Refining a nanobody against a four-helix bundle protein from Prevotella koreensis

The starting design was a nanobody modelled against the helices of a four-helix bundle protein from Prevotella koreensis. The structures and binding effects described here were all computed, and none was measured. Residues are numbered sequentially along each chain, not by an antibody scheme.

Target sequence: MDIFSYRNLRVYQGALLLVTSIYNVVKCFPIEERYALSDQLRRAIVSVPSNLAEGLSRYSRKEQLHFMELSYGSLMEVMCQIEISKSLGYINEELFYSIESDIIVIAKQLSGLRKSLQASLNKKE

Starting nanobody: EVQLVESGGGLVQAGGSLRLSCVASGITISGRIMAWYRQPPGNERDWVATILDKHTLYADSVKGRFTVSRDNAKNTLYLQMNSLEPEDTATYYCWDLRSEIWGQGTLVTVSS

Modelled complex:
Amino acid sequence: MDIFSYRNLRVYQGALLLVTSIYNVVKCFPIEERYALSDQLRRAIVSVPSNLAEGLSRYSRKEQLHFMELSYGSLMEVMCQIEISKSLGYINEELFYSIESDIIVIAKQLSGLRKSLQASLNKKE
Amino acid sequence: EVQLVESGGGLVQAGGSLRLSCVASGITISGRIMAWYRQPPGNERDWVATILDKHTLYADSVKGRFTVSRDNAKNTLYLQMNSLEPEDTATYYCWDLRSEIWGQGTLVTVSS
């Protein structure tokens, strides 16, 4: 009945609003990054909730786990690109720490989901 | 220490309205992803709404009836609940993503 069940997950809700945070951050980047770091950041952060939604819409636990791994990888790519942004001076230390803190919590939530799906797969096979 | 304290719950008739408050201490709510959840009697905790500054997300069951907002000066998160229905009966919880802290909850009972 709830064909969009992923909407009810804390990790999905958090990921959606993290997209907003990153989009707001990249608005302040130099124009020369428009098709470089800014574009890469937007694509990577959008992939986080996208892979969550796709994976949780799959019937198979194995496919669900695969997409959770892709989502986690995209989040790590975002973290790397935020570190690059700090190194280049595009974001200050306070903003960097705020984004990093949110990413850490979402990463823990994704890890918990991945572990749960792996455990379910091991038992039900 | 991070603490979230919900208030404003009570008994209300169907069709009525309530405004819940969540006062935060130990954190500044500005720029934080925060949410309201509810736990109906005998059921699991359900998502209600999530907010980051002016950006809001709502569960389909409450969209158009509930509004989440915040007052940075009072360090308070609000949930305005209109057109209440008996199925809205639950304990409502405030939650902060970064600290992973929940409030104690405030009970809302909607009678038919």
């Amino acid at each position: 009945m709830d064909i969009f069940s992923y909407r009810n997950l804390r990790v999905y809700q958090g990921a959606l609003l993290l997209v907003t945070s990153i989009y707001n951050v990249v608005k302040c980047f130099p124009i020369e990054e428009r098709y470089a770091l800014s574009d890469q950041l937007r694509r990577a952060i959008v992939s986080v909730p996208s892979n969550l939604a796709e994976g949780l819409s799959r019937y198979s636990r194995k496919e669900q786990l695969h997409f959770m791994e892709l989502s986690y990888g995209s989040l790590m790519e975002v973290m790397c690109q935020i570190e690059i942004s700090k190194s280049l001076g595009y974001i200050n230390e306070e903003l960097f720490y705020s984004i990093e803190s949110d990413i850490i919590v979402i990463a823990k939530q994704l890890s918990g989901l991945r572990k749960s799906l792996q455990a379910s797969l091991n038992k039900k096979e | 220490e991070v603490q979230l304290v919900e208030s404003g719950g009570g008994l209300v008739q169907a069709g009525g309205s309530l405004r819940l408050s969540c006062v935060a201490s130990g954190i500044t709510i500005s720029g934080r992803i925060m949410a309201w959840y509810r736990q109906p009697p005998g059921n699991e905790r359900d998502w209600v709404a999530t907010i980051l500054d002016k950006h809001t997300l709502y569960a389909d069951s409450v969209k158009g009836r509930f509004t989440v907002s915040r007052d940075n000066a009072k360090n308070t998160l609000y949930l305005q609940m209109n057109s209440l229905e008996p199925e809205d009966t639950a304990t409502y919880y405030c939650w902060d993503l970064r600290s992973e802290i929940w409030g104690q909850g405030t009970l809302v009972t909607v009678s038919s």

The binder's Ile33 in CDR1 and Thr50, Leu52 and Leu57 in CDR2 gathered around target Leu17, while His55 rested on target Thr20. From the framework, Tyr37 and Trp47 hydrogen-bonded to target Gln13, and Asp60 formed a salt bridge with target Arg7. In CDR3, Trp95 lay against target Arg10, and Leu97, Arg98 and Glu100 reached a second helix, spanning target Ser98 to Val105. Each design below was made from the best design so far, initially this one.

1. The first design had tryptophan in place of Leu57, which touched target Gln13, Leu16 and Leu17, and valine in place of Leu97, which touched target Asp102 and Val105. Its predicted association was strongly disfavored relative to the start. No reliable binding pose emerged. Extra bulk at 57 or shorter reach at 97 could have been responsible.

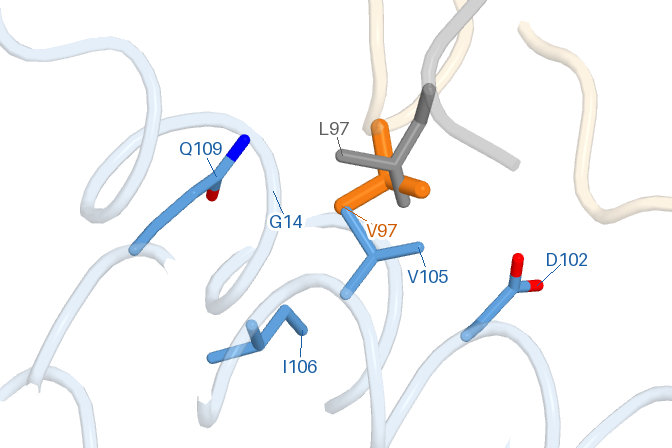
Valine in place of Leu97 near target Asp102, Val105 and Ile106, with the old side chain gray, the new one orange and target residues blue. Dashes in these pictures mark polar contacts in a single prediction; a bond that most other predictions lack is treated as absent in the text.

2. Leucine was tried in place of Ile33, which lay against target Leu17. Computationally, this binder bound far less favorably than the start. The model could not place it with confidence. The two residues are equally large and similarly hydrophobic, so isoleucine's branching next to the backbone probably mattered.

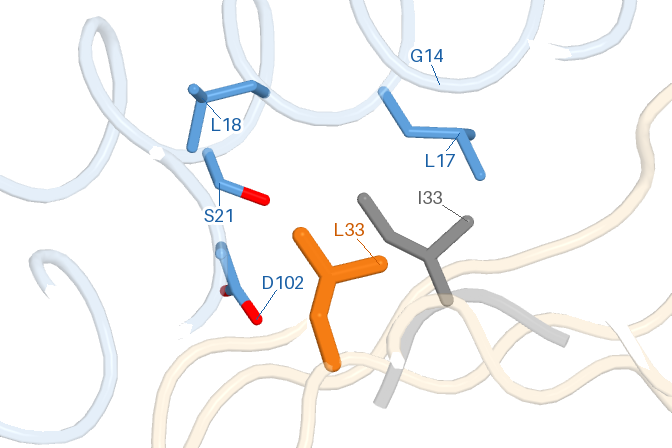
Leucine in place of Ile33, with target Gly14, Leu17 and Leu18.

3. Asparagine went in place of Leu57, beside target Gln13, Leu16 and Leu17, and isoleucine in place of Leu97, beside target Asp102 and Val105. The pair merited a look because it was predicted to impair binding severely. The pose was uncertain. Asparagine offers little nonpolar surface to the target leucines, and isoleucine reshapes the contact at 97, but their effects could not be separated.

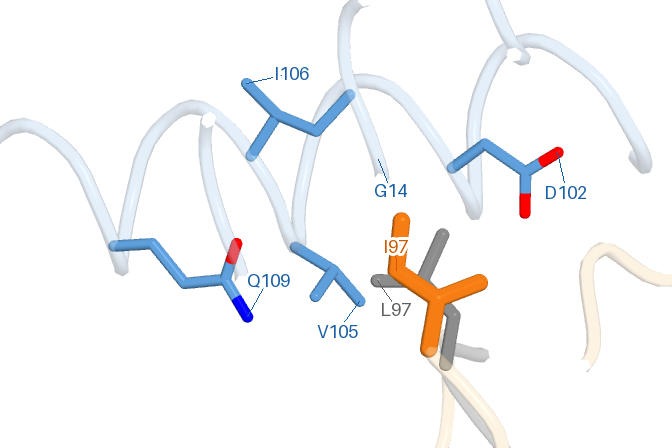
Isoleucine in place of Leu97, with target Asp102, Val105 and Ile106.

4. This design put tryptophan in place of Ile33, a neighbor of target Leu17. The computed association was heavily disfavored relative to the start. No dependable pose was found. With both an isomer and a large ring faring poorly, the site appeared to need a particular shape more than added hydrophobic surface.

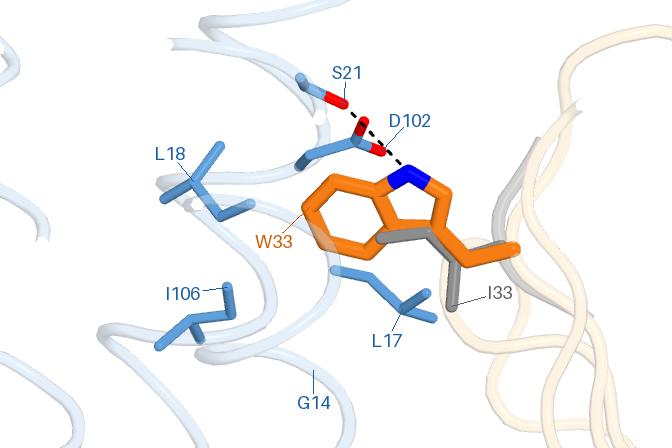
Tryptophan in place of Ile33, with target Leu17, Leu18 and Ile106.

5. Leucine in place of Ile33 was combined with lysine in place of Leu52. Both old residues touched target Leu17, and Leu52 also met target Thr20. In the model, this binder bound far less favorably than the start. Its placement was unresolved. Leu33 alone had done the same, so little could be learned about lysine.

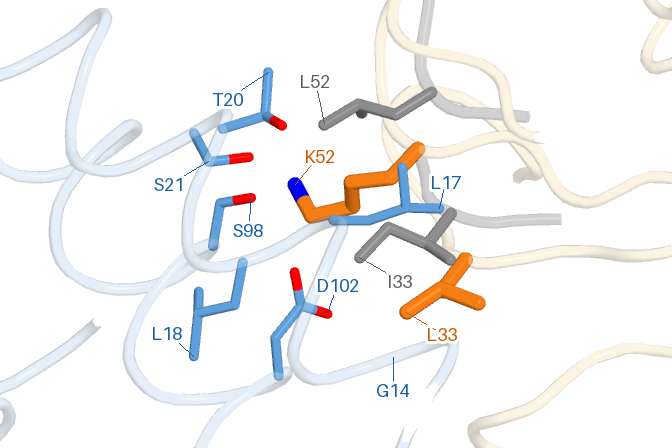
Lysine in place of Leu52 and leucine in place of Ile33, with target Leu17, Thr20 and Ser21.

6. Asparagine went in place of Leu52, which touched target Leu17 and Thr20, and arginine in place of Leu57, which touched target Gln13, Leu16 and Leu17. The pair merited a look because it was predicted to improve binding, and both changes were carried forward. Asn52 kept contact with target Leu17 and hydrogen-bonded to its backbone and to target Thr20. Arg57 still lay along both target leucines and hydrogen-bonded to target Gln13, although its charge came close to that of target Arg7. Elsewhere, binder Tyr37 and Trp47 gained hydrogen bonds to target Asn8, and Thr50 to target Gln13, while Arg98 lost its packing against target Ser98. Adding polar partners while keeping the leucines covered probably helped, though neither change could be credited alone.

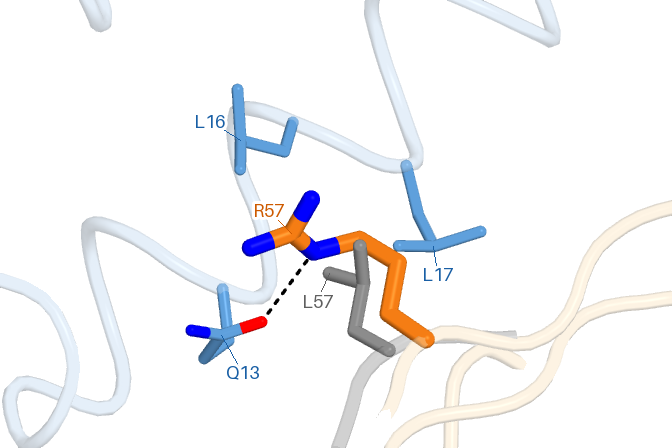
Arginine in place of Leu57, with target Gln13, Leu16 and Leu17.

7. Methionine was tried in place of Ile51, which only grazed target Leu17. The predicted association was favored over that of the best design so far, and Met51 was kept. It made equally little contact, so the interface did not explain the gain. An indirect effect on how CDR2 sat was one possibility.

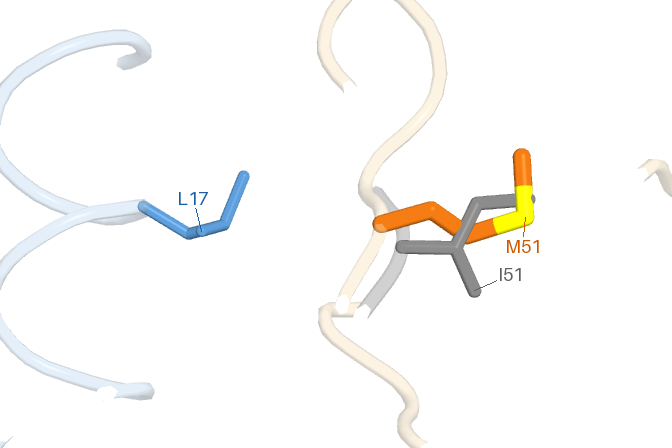
Methionine in place of Ile51, with target Leu17.

8. This design had leucine in place of Ile33, against target Leu17, and threonine in place of Asn52, which hydrogen-bonded to target Thr20 and the Leu17 backbone. Computationally, it bound far less favorably than the best design so far. It had no trustworthy pose. Threonine may have been too short to replace the amide, but Leu33 was already suspect.

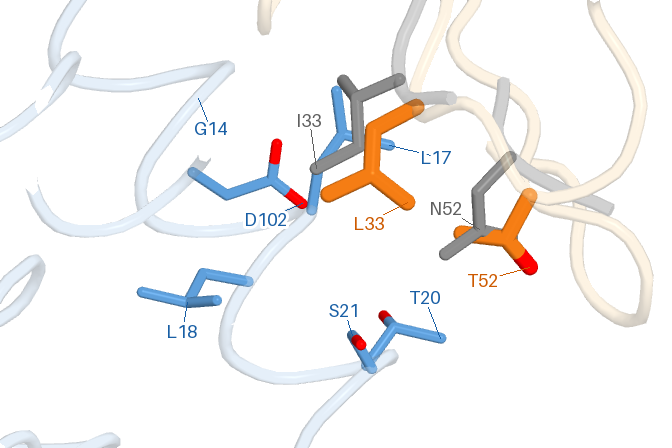
Leucine in place of Ile33 and threonine in place of Asn52, with target Leu17, Thr20 and Ser21.

9. Leucine went in place of both Ile33, on target Leu17, and Arg57, which spanned target Gln13, Leu16 and Leu17. The pair merited a look because it was predicted to weaken binding greatly. The model settled on no clear pose. Leucine's side chain cannot hydrogen-bond to target Gln13, but the starting design had docked with Leu57, making Leu33 the likelier cause.

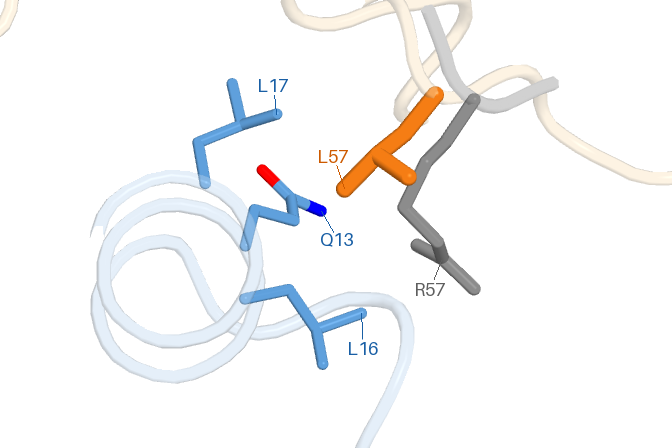
Leucine in place of Arg57, with target Gln13, Leu16 and Leu17.

10. Leucine in place of Asn52, the partner of target Leu17 and Thr20, came with glutamine in place of His55, which rested on target Thr20. The modelled association was strongly disfavored relative to the best design so far. Leu52 touched target Leu17 and Ser21, and Gln55 still met target Thr20, but the hydrogen bonds from position 52 were gone. Their loss was a plausible cause, although Gln55 may have contributed.

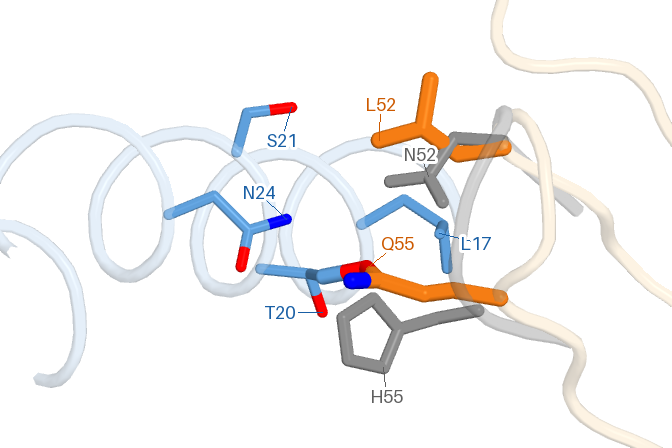
Leucine in place of Asn52 and glutamine in place of His55, with target Leu17, Thr20 and Ser21.

11. Histidine was tried in place of Thr50, which hydrogen-bonded to target Gln13 and touched target Leu17. By prediction, this binder bound far less favorably than the best design so far. It could not be placed reliably. Histidine can also form hydrogen bonds, but its ring probably needed more room than this site offered.

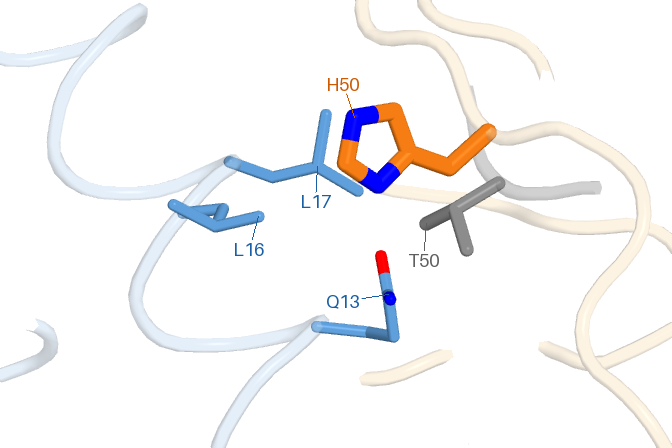
Histidine in place of Thr50, with target Gln13, Leu16 and Leu17.

12. Methionine went in place of binder Arg98, which formed a salt bridge with target Asp102, hydrogen-bonded to target Ser98 and touched target Ser101. The change merited a look because it was predicted to impair binding severely. No convincing pose remained. Methionine is long and flexible but lacks arginine's charge and hydrogen-bond donors, which this polar patch probably needed.

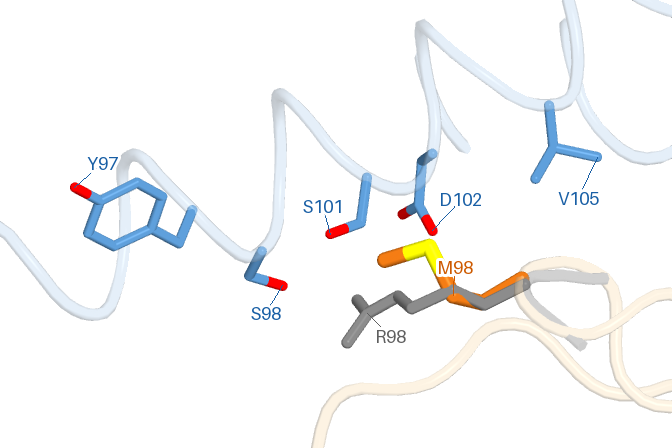
Methionine in place of Arg98, laid onto the earlier design's pose, with target Ser98, Ser101 and Asp102.

13. This design had proline in place of Gly31, which just brushed target Ser98, and tyrosine in place of Thr50, beside target Gln13 and Leu17. Its computed association was heavily disfavored relative to the best design so far. The pose was undetermined. Proline may have strained CDR1, or tyrosine may have crowded the interface.

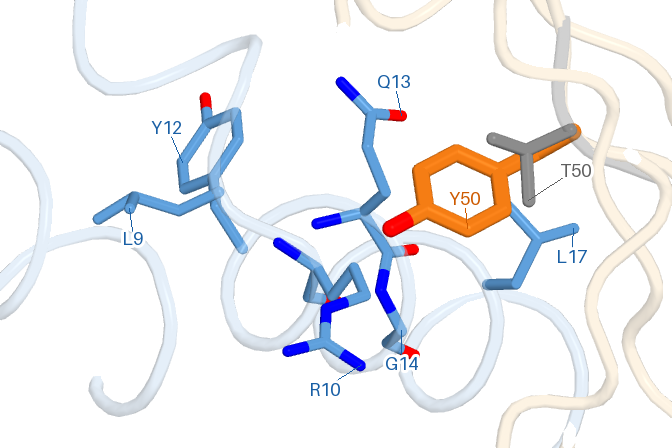
Tyrosine in place of Thr50, laid onto the earlier design's pose, with target Arg10, Gln13 and Leu17.

14. Tyrosine in place of Thr50, beside target Gln13 and Leu17, was paired with aspartate in place of Glu100, which touched target Val105 and hydrogen-bonded to target Gln109. Computationally, this binder bound far less favorably than the best design so far. Again there was no reliable pose. Aspartate might have fallen short of target Gln109, but every ring tried at 50 had accompanied a large loss.

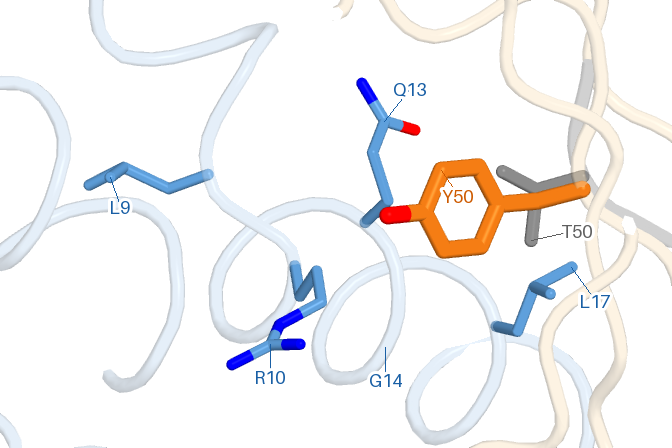
Tyrosine in place of Thr50, with target Gln13, Gly14 and Leu17.

15. Phenylalanine went in place of Arg57, which hydrogen-bonded to target Gln13 and lay along target Leu16 and Leu17. The change merited a look because it was predicted to reduce binding sharply. The model found no secure placement. Removing the like charge near target Arg7 apparently could not compensate for a rigid ring unable to hydrogen-bond with target Gln13.

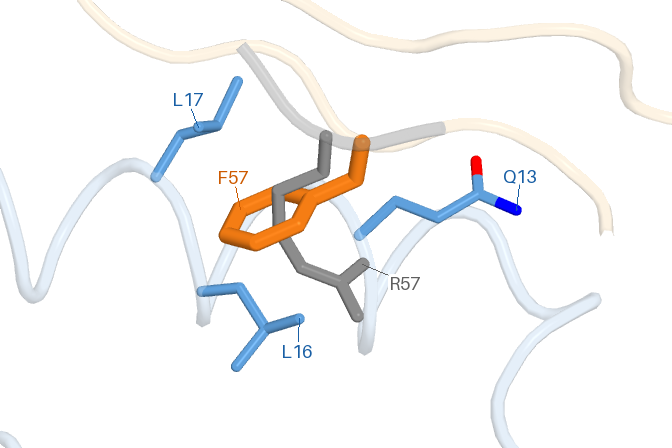
Phenylalanine in place of Arg57, with target Gln13, Leu16 and Leu17.

16. Isoleucine in place of Thr50, the partner of target Gln13 and Leu17, came with histidine in place of Lys54, which scarcely reached target Asn24. The predicted association was strongly disfavored relative to the best design so far. His54 touched and hydrogen-bonded to target Asn24, while Ile50 met target Gln13 and Leu17 without a hydrogen bond. Binder Tyr37 and Arg98 lost hydrogen bonds to the target's backbone, and Leu97 left target Gly14. The larger residue at 50 may have nudged the binder out of position, though His54 could not be cleared.

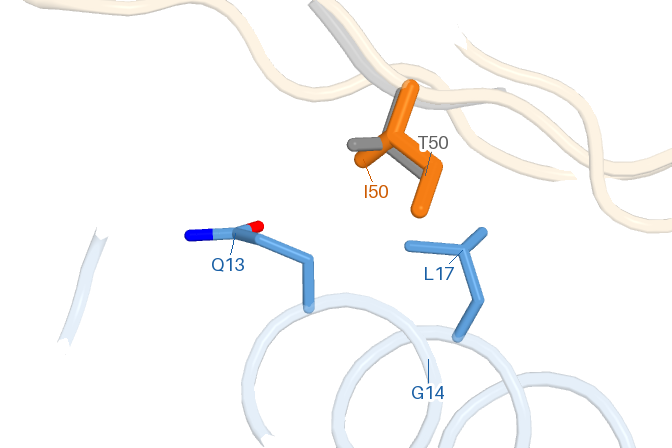
Isoleucine in place of Thr50, with target Gln13, Gly14 and Leu17.

17. Leucine went in place of Lys54, at the fringe of target Asn24, and phenylalanine in place of Trp95, which lay against target Arg10. In the model, this binder bound more favorably than the best design so far, and both changes were kept. Leu54 now rested on target Asn24, and Phe95 preserved the contact with target Arg10. Binder Thr50 lost its hydrogen bond to target Gln13, suggesting that bond was dispensable, and Leu97 left target Asp102. The added contact at the edge, the smaller ring, or both may have improved the fit.

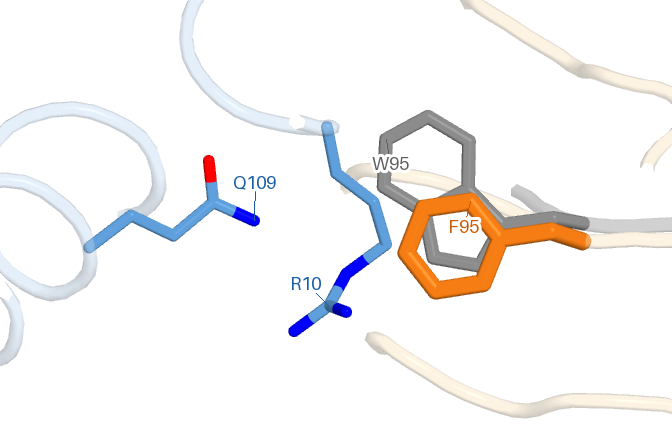
Phenylalanine in place of Trp95, with target Arg10 and Gln109.

18. This design had asparagine in place of Arg57, across target Gln13, Leu16 and Leu17, and aspartate in place of Phe95, against target Arg10. The pair merited a look because it was predicted to impair binding, and it was not kept. Asp95 formed a salt bridge with target Arg10, and the CDR3 backbone gained hydrogen bonds to target Arg10 and Gln109. However, Asn57 hardly reached the target leucines. Binder Asp60 also lost its salt bridge with target Arg7, Leu97 left target Val105, and Arg98 lost its bond to the target Ser98 backbone. Together, these losses seemed to outweigh the new polar contacts.

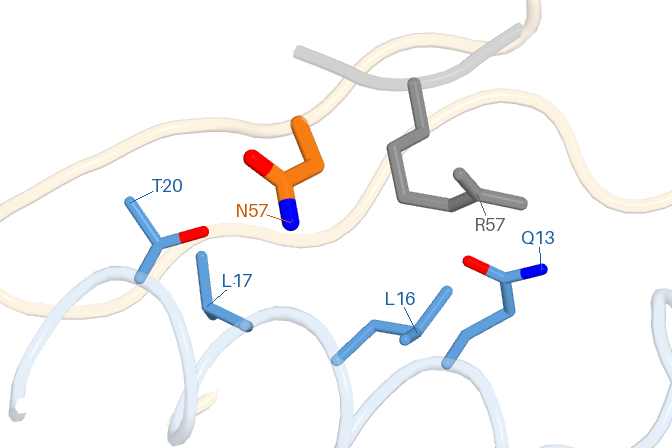
Asparagine in place of Arg57, with target Gln13, Leu16 and Leu17.

19. Threonine was tried in place of binder Arg98, which engaged target Ser98, Ser101 and Asp102. The computed association was heavily disfavored relative to the best design so far. The binder adopted a different pose, with Thr98 against target Asn24 and Val25. As with methionine, losing arginine's charged group probably removed an anchor on the second helix.

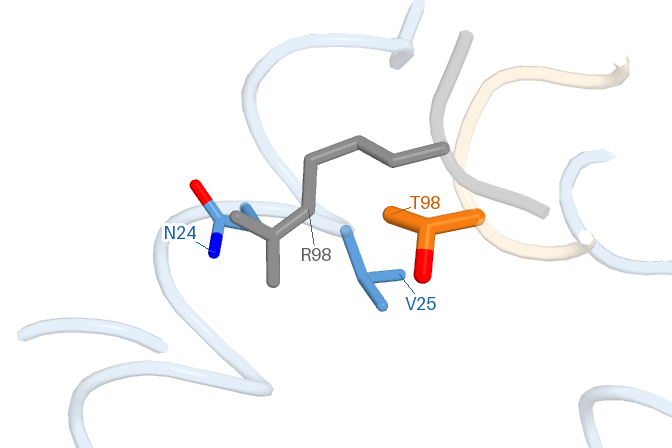
Threonine in place of Arg98, with the old binder laid onto the new pose, beside target Asn24 and Val25.

The best design overall was design 17, carrying Met51, Asn52, Leu54, Arg57 and Phe95. It was predicted to bind far better than the start, and its interface was modelled with confidence.

Final nanobody: EVQLVESGGGLVQAGGSLRLSCVASGITISGRIMAWYRQPPGNERDWVATMNDLHTRYADSVKGRFTVSRDNAKNTLYLQMNSLEPEDTATYYCFDLRSEIWGQGTLVTVSS

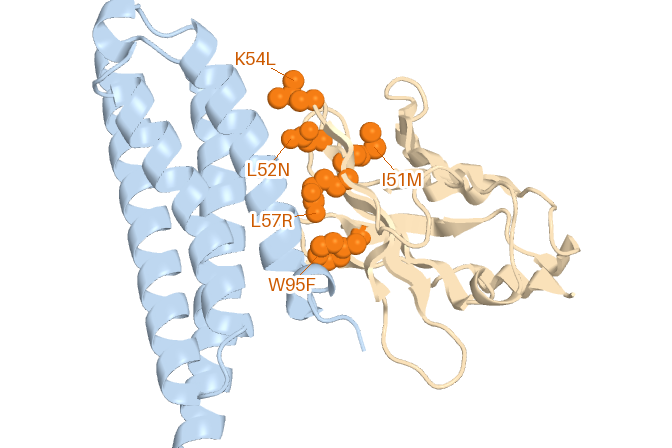
The final complex, with the target pale blue, the binder pale orange and the side chains that differ from the start as orange spheres.

The predictions favored a closely fitted cover for target Leu17, ringed by polar contacts. At the center, that meant isoleucine at binder position 33 and a small threonine at 50. Around them, the best design used an amide at 52 to bond with target Thr20, Ser21 and the Leu17 backbone, and a long arginine at 57 to cover target Leu16 and Leu17 while bonding with target Gln13. On the second helix, the predictions favored binder Arg98 opposite target Asp102 and Ser98, with Leu97 and Glu100 retained against target Val105.

Phenylalanine at 95, against target Arg10, and leucine at 54, against target Asn24, were favored as a pair, and methionine at 51 for reasons the contacts left open. The unchanged framework held target Arg7, Asn8 and Arg10 through residues including Tyr37, Trp47 and Asp60. The predictions argued against reshaping position 33, enlarging 50, putting an aromatic ring at 57 or removing the arginine at 98. They also did not favor gaining a hydrogen bond or salt bridge at the cost of established contacts elsewhere.